# An antibody Fv against a Nocardiopsis Clp protease N-terminal domain-containing protein

Target sequence: MSDTAFTPRLQQAVARARRIAAEHGVTDDAGRPVVGTEHLFLAILDDGYAVPTQALEERHNVESLKEAVLRVMRTPEYRGRTPPA

Starting Fv: VH: DVQLQESGPSLVKPSQTLSLTCSVTGDSDTRDKWSWIRKFPGNRLEYMGFVNYIGRAFYNPSLKSRISITRDTSKNQYYLDLNSVTTEDTATYYCANNKMDYWGQGTLVTVSA VL: DIVLTQSPATLSVTPGNSVSLSCRASQSIDLNLHWYQQKSHESPRLLIKYADRLVSGIPSRFSGSGSGTDFTLSINSVETEDFGMYFCQQSNTKLYTFGGGTKLEIK

Predicted starting complex, target first:
Amino acid sequence: MSDTAFTPRLQQAVARARRIAAEHGVTDDAGRPVVGTEHLFLAILDDGYAVPTQALEERHNVESLKEAVLRVMRTPEYRGRTPPA
Amino acid sequence: DVQLQESGPSLVKPSQTLSLTCSVTGDSDTRDKWSWIRKFPGNRLEYMGFVNYIGRAFYNPSLKSRISITRDTSKNQYYLDLNSVTTEDTATYYCANNKMDYWGQGTLVTVSA
Amino acid sequence: DIVLTQSPATLSVTPGNSVSLSCRASQSIDLNLHWYQQKSHESPRLLIKYADRLVSGIPSRFSGSGSGTDFTLSINSVETEDFGMYFCQQSNTKLYTFGGGTKLEIK
């Protein structure tokens, strides 16, 4: 049953993704933060040790990648699509 | 609510190494990147590079053979070394955080024989 | 390198009037353009980030616009404290570059 484990790095990324989601006010019907792939991706980009972040930093400015995601999250289309859950 | 302060010599002779320290105080992000920027006479700004919180650095290619940016996390200090300086390296040197919304006060370094 | 060209080099204005400063990039930088003010003997001060986002604590008479290659900093009703140098800076790549600056001076 428990044949898949999270690394400590992934556990930290999930915890940070929850904080990011809370900061952006996305909640379900019970008022709990709803974590999407966008929040996890931002959390991963904040982690300089994460393999995806190291790979992207080779040819990109990671701060510009983060801003591109945040820009979508600020659109009315995104805010209207997040589940009221 | 971060404060940055550059320190080091104000006069360096040609061919020597320019060495500066950025001391960071206040409520800093432990995962931040720390940058060095210089301003030449005539108001031209040049980005020199950064060091990230895991100790990896990026350098402006025009400086790559001469520049080293390092950190000491226990002291919350960040260091610039620029080798083999010439009078063309005379500038005001700044350190700044990743977002570039906090800058040190700047330190003028004159390279003169 | 991405070259940022600022114009005009010098802009003379009477306090109370409004001005616009131009920054043009040699290639598209999307919205990755930032504006700084630098007064004599001071460090640069970030005014606008990502083309149009006003930094907390900056007066609302400052605003930014543009995308791609053509960007504008606007100052509505210039005050005497606004005189100084203005620089644009791009963060589209890790090698940040700055414009040559516009000097805003009293007419």
């Amino acid at each position: 049953m428990s044949d898949t484990a999270f690394t400590p790095r992934l556990q930290q990324a999930v915890a940070r993704a929850r904080r990011i989601a809370a900061e952006h006010g996305v909640t379900d019907d019970a008022g709990r933060p709803v974590v999407g792939t966008e929040h996890l991706f931002l959390a991963i980009l904040d982690d300089g040790y994460a393999v995806p972040t190291q790979a992207l930093e080779e040819r990109h400015n990671v701060e510009s990648l983060k801003e591109a995601v945040l820009r979508v999250m600020r659109t009315p289309e995104y805010r209207g699509r997040t589940p009221p859950a | 609510d971060v404060q940055l302060q550059e320190s080091g010599p104000s006069l360096v002779k040609p061919s020597q190494t320019l060495s500066l320290t950025c001391s960071v105080t206040g409520d800093s992000d432990t995962r931040d990147k720390w940058s060095w920027i210089r301003k030449f006479p005539g108001n031209r700004l040049e980005y020199m590079g950064f060091v990230n919180y895991i100790g990896r650095a990026f350098y402006n290619p025009s400086l790559k053979s001469r520049i080293s940016i390092t950190r000491d996390t226990s002291k919350n200090q960040y260091y610039l070394d620029l080798n083999s300086v010439t009078t063309e390296d005379t500038a005001t040197y700044y350190c700044a955080n990743n977002k570039m919304d906090y800058w040190g006060q700047g330190t003028l370094v004159t390279v003169s024989a | 390198d991405i070259v940022l060209t600022q114009s005009p080099a010098t802009l003379s204005v009477t306090p109370g009037n409004s001005v616009s400063l131009s920054c043009r990039a040699s290639q598209s930088i999307d919205l990755n353009l930032h504006w700084y003010q630098q007064k004599s003997h001071e460090s640069p001060r970030l005014l606008i980030k990502y083309a149009d986002r006003l930094v907390s604590g900056i007066p609302s008479r400052f605003s930014g616009s543009g995308s791609g290659t053509d960007f504008t900093l606007s100052i509505n009703s210039v005050e005497t404290e606004d005189f100084g140098m203005y620089f644009c800076q791009q963060s589209n790549t890790k090698l940040y570059t700055f414009g040559g600056g516009t000097k805003l001076e009293i007419k």

The site on the Clp protease N-terminal domain-containing protein combined acidic helical residues (Glu57, Glu58, Glu63, Glu67), the basic Arg71 and Arg74, and loops at Gly48–Tyr49 and His60–Asn61. At the start, VH lay mainly against the Tyr49 loop, Glu57 and Glu63, while VL covered His60 through Arg74.

Antibody residues are marked VH or VL and numbered sequentially along each chain; unmarked residues belong to the target. All structures and effects on binding were computed, and none was tested experimentally. Each trial was built on and compared with the working design, the best one up to that point.

## 1. VH lysine 33 to arginine

Changing VH lysine 33 to arginine, in CDR-H1, enhanced predicted binding. The lysine had formed a salt bridge with Glu57. Arginine kept it, bridged to Glu63 as well, and lay against Glu57 and Val62, probably helped by its longer reach and broad guanidinium group. VH Phe50, VH Asn52 and VH Phe58 also gained contact with Glu57, although VH Asn98 lost its hydrogen bond to Glu63. The substitution entered the working design.

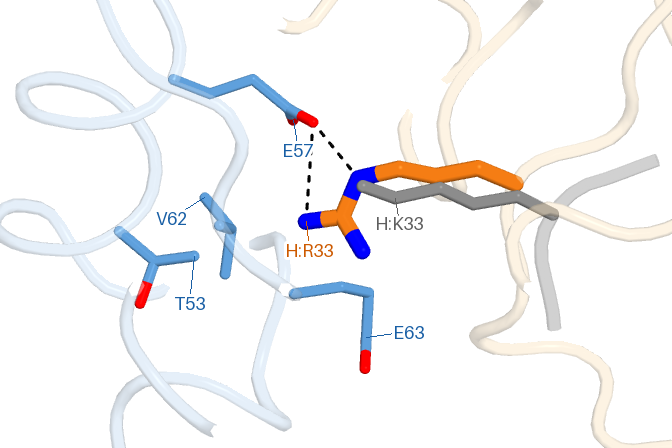
VH lysine 33 to arginine with Thr53, Glu57, Val62 and Glu63, showing the old side chain in gray, the new one in orange and target residues in blue. Dashes in these pictures mark polar contacts in a single prediction; the discussion ignores those that don't recur across predictions.

## 2. VL arginine 53 to tryptophan

With VL arginine 53 changed to tryptophan, in CDR-L2, modeled target engagement fell sharply. The arginine had paired with Glu67 while sitting near the like-charged Arg74. Tryptophan gave up the salt bridge and rested on His24, Leu70 and Arg74 in a shifted pose. VL Asp30 ended up near Glu67, another like-charge pairing, and VH Phe50 and VH Asn52 lost hold of Glu57. The new ring contacts apparently could not repay these costs, and arginine stayed.

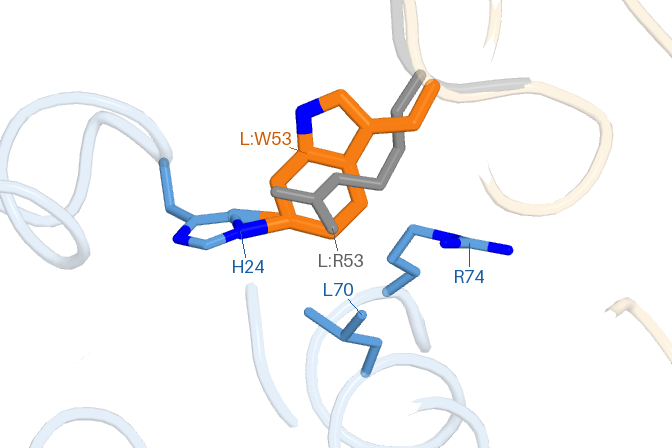
VL arginine 53 to tryptophan with His24, Leu70 and Arg74, the old binder overlaid on the new pose.

## 3. VH arginine 33 to asparagine

VH arginine 33 to asparagine likely made the Fv a looser binder. Asparagine hydrogen-bonded to Glu57, but the salt bridges to Glu57 and Glu63 and the contact with Val62 were gone. A short, neutral amide seemed a poor substitute for a long cation between these carboxylates, and it was not kept.

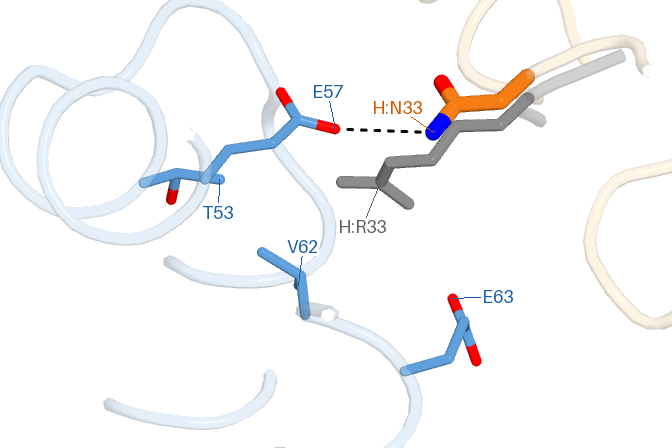
VH arginine 33 to asparagine with Thr53, Glu57, Val62 and Glu63.

## 4. VL arginine 53 to glutamine

Changing VL arginine 53 to glutamine roughly preserved predicted binding. A hydrogen bond replaced the salt bridge to Glu67, and the positive charge beside Arg74 disappeared. Weaker attraction and relieved repulsion may have canceled out. Unlike tryptophan, glutamine still gave Glu67 a polar partner. The working design retained arginine.

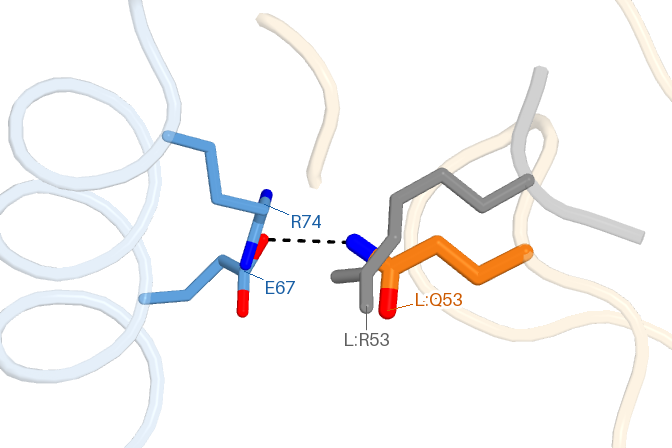
VL arginine 53 to glutamine with Glu67 and Arg74.

## 5. VH phenylalanine 58 to leucine

VH phenylalanine 58 to leucine, in CDR-H2, reduced modeled engagement. The ring had lain against Glu57, whereas leucine made no lasting target contact. VH Arg33 also lost its packing with Glu57 and Val62 and its bridge to Glu63. A flat ring can cover a glutamate's methylene groups, and this one may also have steadied the arginine. Phenylalanine stayed.

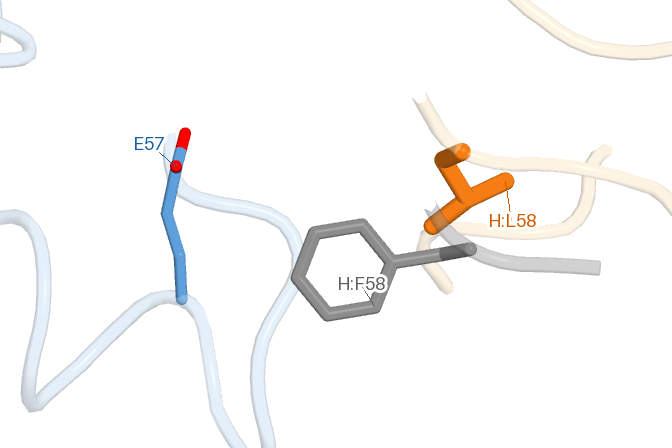
VH phenylalanine 58 to leucine with Glu57.

## 6. VH arginine 56 to tyrosine

VH arginine 56 to tyrosine, also in CDR-H2, likely made the Fv a much looser binder. In the working design, the arginine formed a salt bridge with Glu58; tyrosine found no stable partner. VH Arg33 and VH Phe50 also stopped packing against Glu57. New hydrogen bonds from VH Arg33 to Asn61 and VH Asn98 to Glu63 did not compensate, suggesting that the charge pair anchored this region. The substitution was dropped.

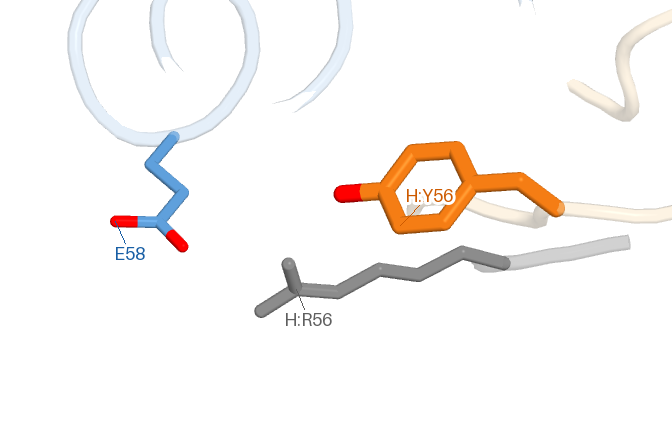
VH arginine 56 to tyrosine with Glu58.

## 7. VL tyrosine 50 to glycine

Changing VL tyrosine 50 to glycine, in CDR-L2, diminished predicted binding. The ring had rested on Glu67, which glycine only grazed. The Fv repositioned, bringing VH Arg31 against Asp47 and Tyr49 while VH Arg33 lost contacts with Glu57, Val62 and Glu63. Bulk here probably helped seat the Fv on the helix. Glycine was not adopted.

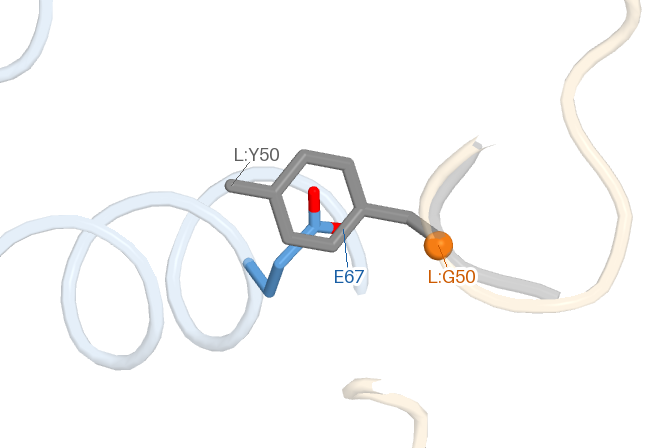
VL tyrosine 50 to glycine with Glu67, the old binder overlaid on the new pose.

## 8. VH asparagine 98 to isoleucine and VL tyrosine 50 to tryptophan

Together, VH asparagine 98 to isoleucine and VL tyrosine 50 to tryptophan improved modeled engagement. In CDR-H3, the asparagine had only brushed Asn61 and Glu63, whereas isoleucine settled against Glu63. The larger tryptophan ring extended the tyrosine's coverage from Glu67 to Glu63 and Ser64. Fuller packing plausibly outweighed the loss of the VH Arg33 bridge to Glu63 and the approach of VH Lys99 to the like-charged Lys66. Neither substitution was tested alone, so the credit could not be divided. Both were carried forward.

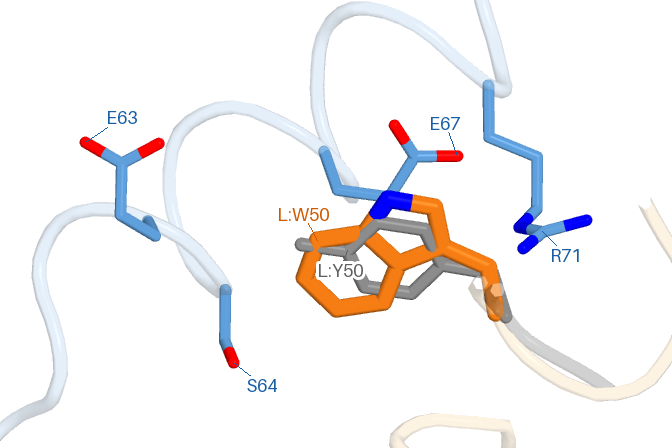
VL tyrosine 50 to tryptophan with Glu63, Ser64, Glu67 and Arg71.

## 9. VH phenylalanine 50 to valine

VH phenylalanine 50 to valine, in CDR-H2, likely loosened binding. Valine, presumably too short, lost the ring's contact with Glu57. VH Arg33 regained its bridge to Glu63 but no longer lay against Glu57 or Val62. Additional VL contacts with His60 and Asn61 did not make up the difference, and phenylalanine was retained.

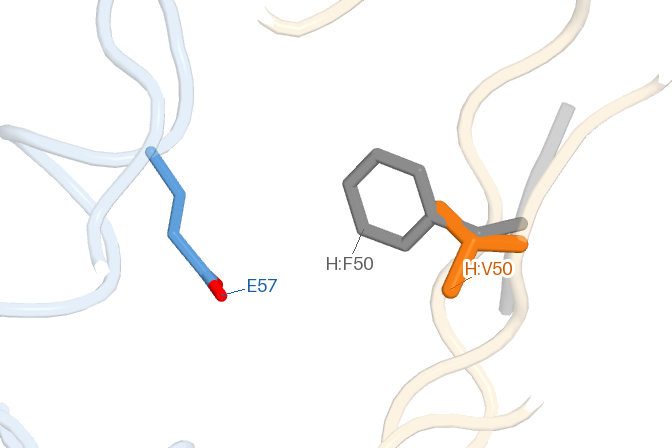
VH phenylalanine 50 to valine with Glu57.

## 10. VH arginine 33 to threonine and VH asparagine 52 to alanine

Changing VH arginine 33 to threonine and VH asparagine 52 to alanine greatly diminished predicted binding. Glu57 lost its salt bridge from the arginine and its hydrogen bond from the CDR-H2 asparagine, and neither replacement kept steady target contact. VH Phe50 also left Glu57, and VH Tyr53 lost contacts with Asp47 and Gly48. Removing both polar partners of one carboxylate probably drove the decline, though each substitution's share was unresolved. Both were dropped.

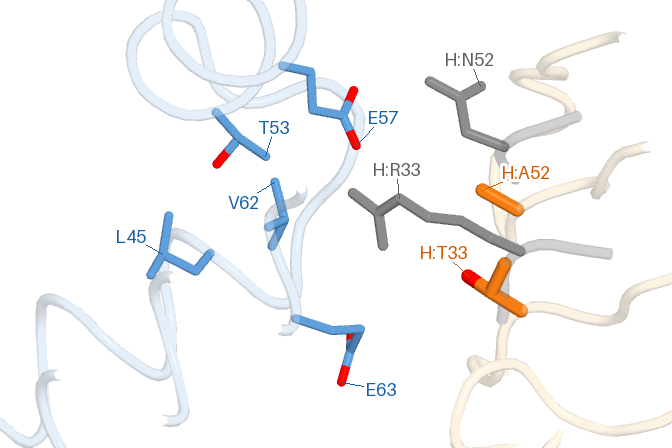
VH arginine 33 to threonine and VH asparagine 52 to alanine with Leu45, Thr53, Glu57, Val62 and Glu63.

## 11. VH tyrosine 53 to phenylalanine

VH tyrosine 53 to phenylalanine, in CDR-H2, left modeled engagement comparable to that of the working design. Removing the hydroxyl cost hydrogen bonds to Asp47 and the Gly48 backbone, but the ring still covered Asp47, Gly48 and Tyr49. Those bonds apparently added little, as often happens where water competes for the same groups. Tyrosine remained in place.

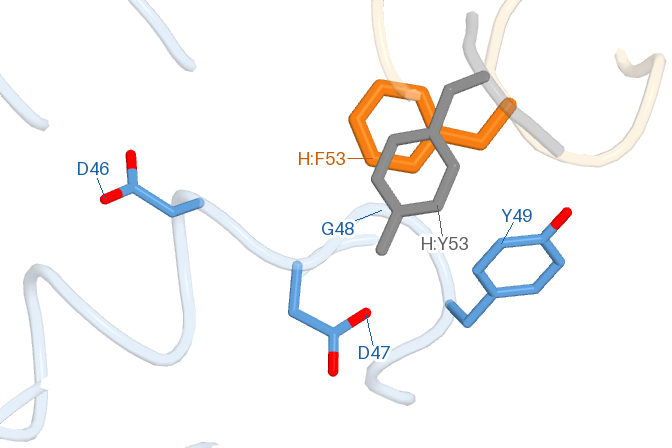
VH tyrosine 53 to phenylalanine with Asp46, Asp47, Gly48 and Tyr49.

## 12. VL arginine 53 to tryptophan

VL arginine 53 to tryptophan, now alongside VH Ile98 and VL Trp50, likely made the Fv a looser binder, though the drop was smaller than in trial 2. Tryptophan leaned on Arg74 and gave up the Glu67 salt bridge. Since glutamine had been tolerated, the cost probably came from added bulk or the missing polar contact, more than from lost charge alone. Arginine stayed.

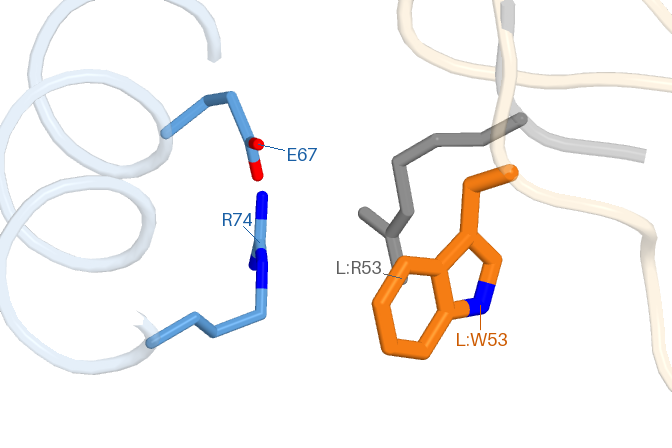
VL arginine 53 to tryptophan with Glu67 and Arg74.

## 13. VH asparagine 52 to glycine

Changing VH asparagine 52 to glycine diminished predicted binding. The hydrogen bond to Glu57 vanished, and neighboring VH Tyr53 and VH Ile54 lost contact with Asp47 and Gly48, respectively. With VH Arg33 still present, this showed that the asparagine mattered in its own right in the model, perhaps both as a hydrogen-bond donor and as a support for CDR-H2. Glycine was not kept.

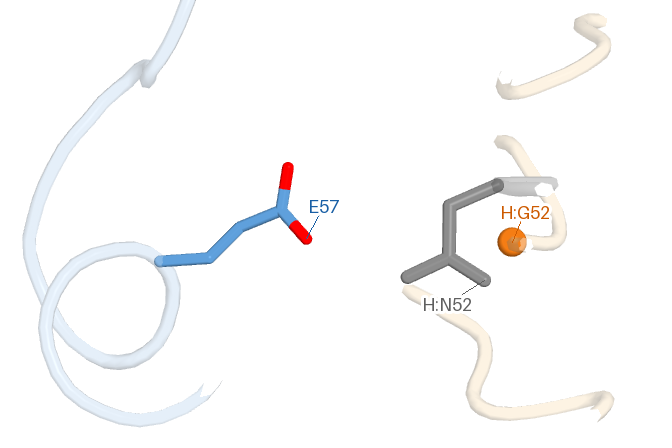
VH asparagine 52 to glycine with Glu57.

## 14. VH phenylalanine 50 to lysine

VH phenylalanine 50 to lysine sharply reduced modeled engagement. Despite its complementary charge, lysine formed no lasting contact with Glu57, where the ring had rested. VH Phe58 also lost Glu57, and VH Arg33 lost Val62. As with valine, the missing ring probably unsettled this cluster, and an unpaired charge may have added to the cost. The working design was unchanged.

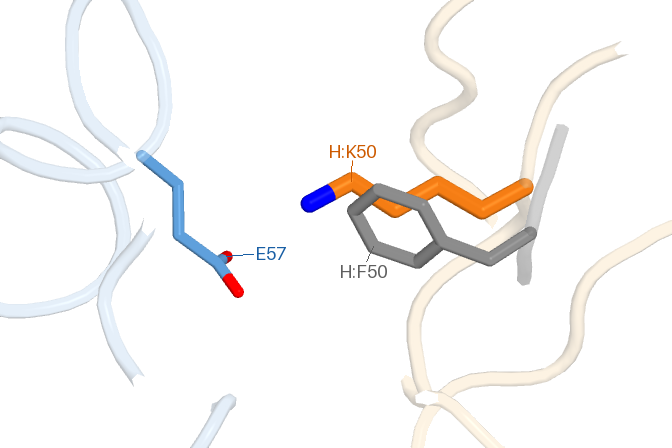
VH phenylalanine 50 to lysine with Glu57.

## 15. VH isoleucine 54 to proline

VH isoleucine 54 to proline, in CDR-H2, likely made the Fv a tighter binder. Proline kept the isoleucine's contacts with Gly48 and Tyr49 but not Gln54. VH Tyr53 lost Asp47 and its packing with Gly48, while VL Lys94 gained His60. These contacts did not readily explain the gain; proline's restricted backbone may have stiffened the loop in a suitable shape. The substitution was carried forward.

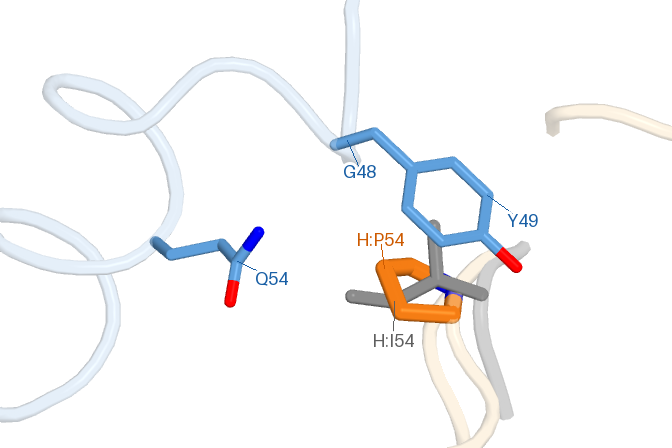
VH isoleucine 54 to proline with Gly48, Tyr49 and Gln54.

## Final design

The design from trial 15 was the best overall, with a confidently modeled interface and predicted binding far better than at the start. It carried VH Arg33, VH Pro54, VH Ile98 and VL Trp50.

Final Fv: VH: DVQLQESGPSLVKPSQTLSLTCSVTGDSDTRDRWSWIRKFPGNRLEYMGFVNYPGRAFYNPSLKSRISITRDTSKNQYYLDLNSVTTEDTATYYCANIKMDYWGQGTLVTVSA VL: DIVLTQSPATLSVTPGNSVSLSCRASQSIDLNLHWYQQKSHESPRLLIKWADRLVSGIPSRFSGSGSGTDFTLSINSVETEDFGMYFCQQSNTKLYTFGGGTKLEIK

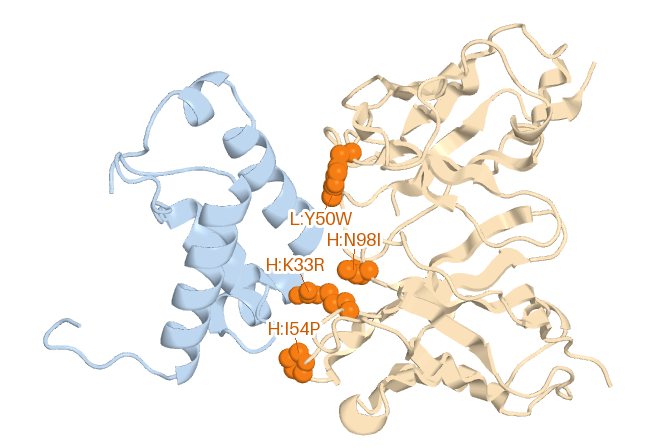
The final complex, with the target in pale blue, the Fv in pale orange and side chains that differ from the start as orange spheres.

## What the predictions favored

The predictions favored surrounding Glu57 with arginine at VH 33, a hydrogen-bonding asparagine at VH 52, and aromatic rings at VH 50 and VH 58, with VH Arg56 pairing with Glu58 next door. Along Glu63, Ser64 and Glu67, they favored the bulky combination of VH Ile98 and VL Trp50. VL 53 suited a polar partner for Glu67, either arginine or glutamine. At the Gly48–Tyr49 loop, proline was preferred to isoleucine at VH 54, and either tyrosine or phenylalanine served at VH 53.

They disfavored shortening the side chains around Glu57, removing the ring at VL 50, and replacing arginine with an aromatic residue at VH 56 or VL 53. Positive charge also needed careful placement: on this acidic surface it appeared useful where it reached a carboxylate, and costly where it displaced the ring at VH 50.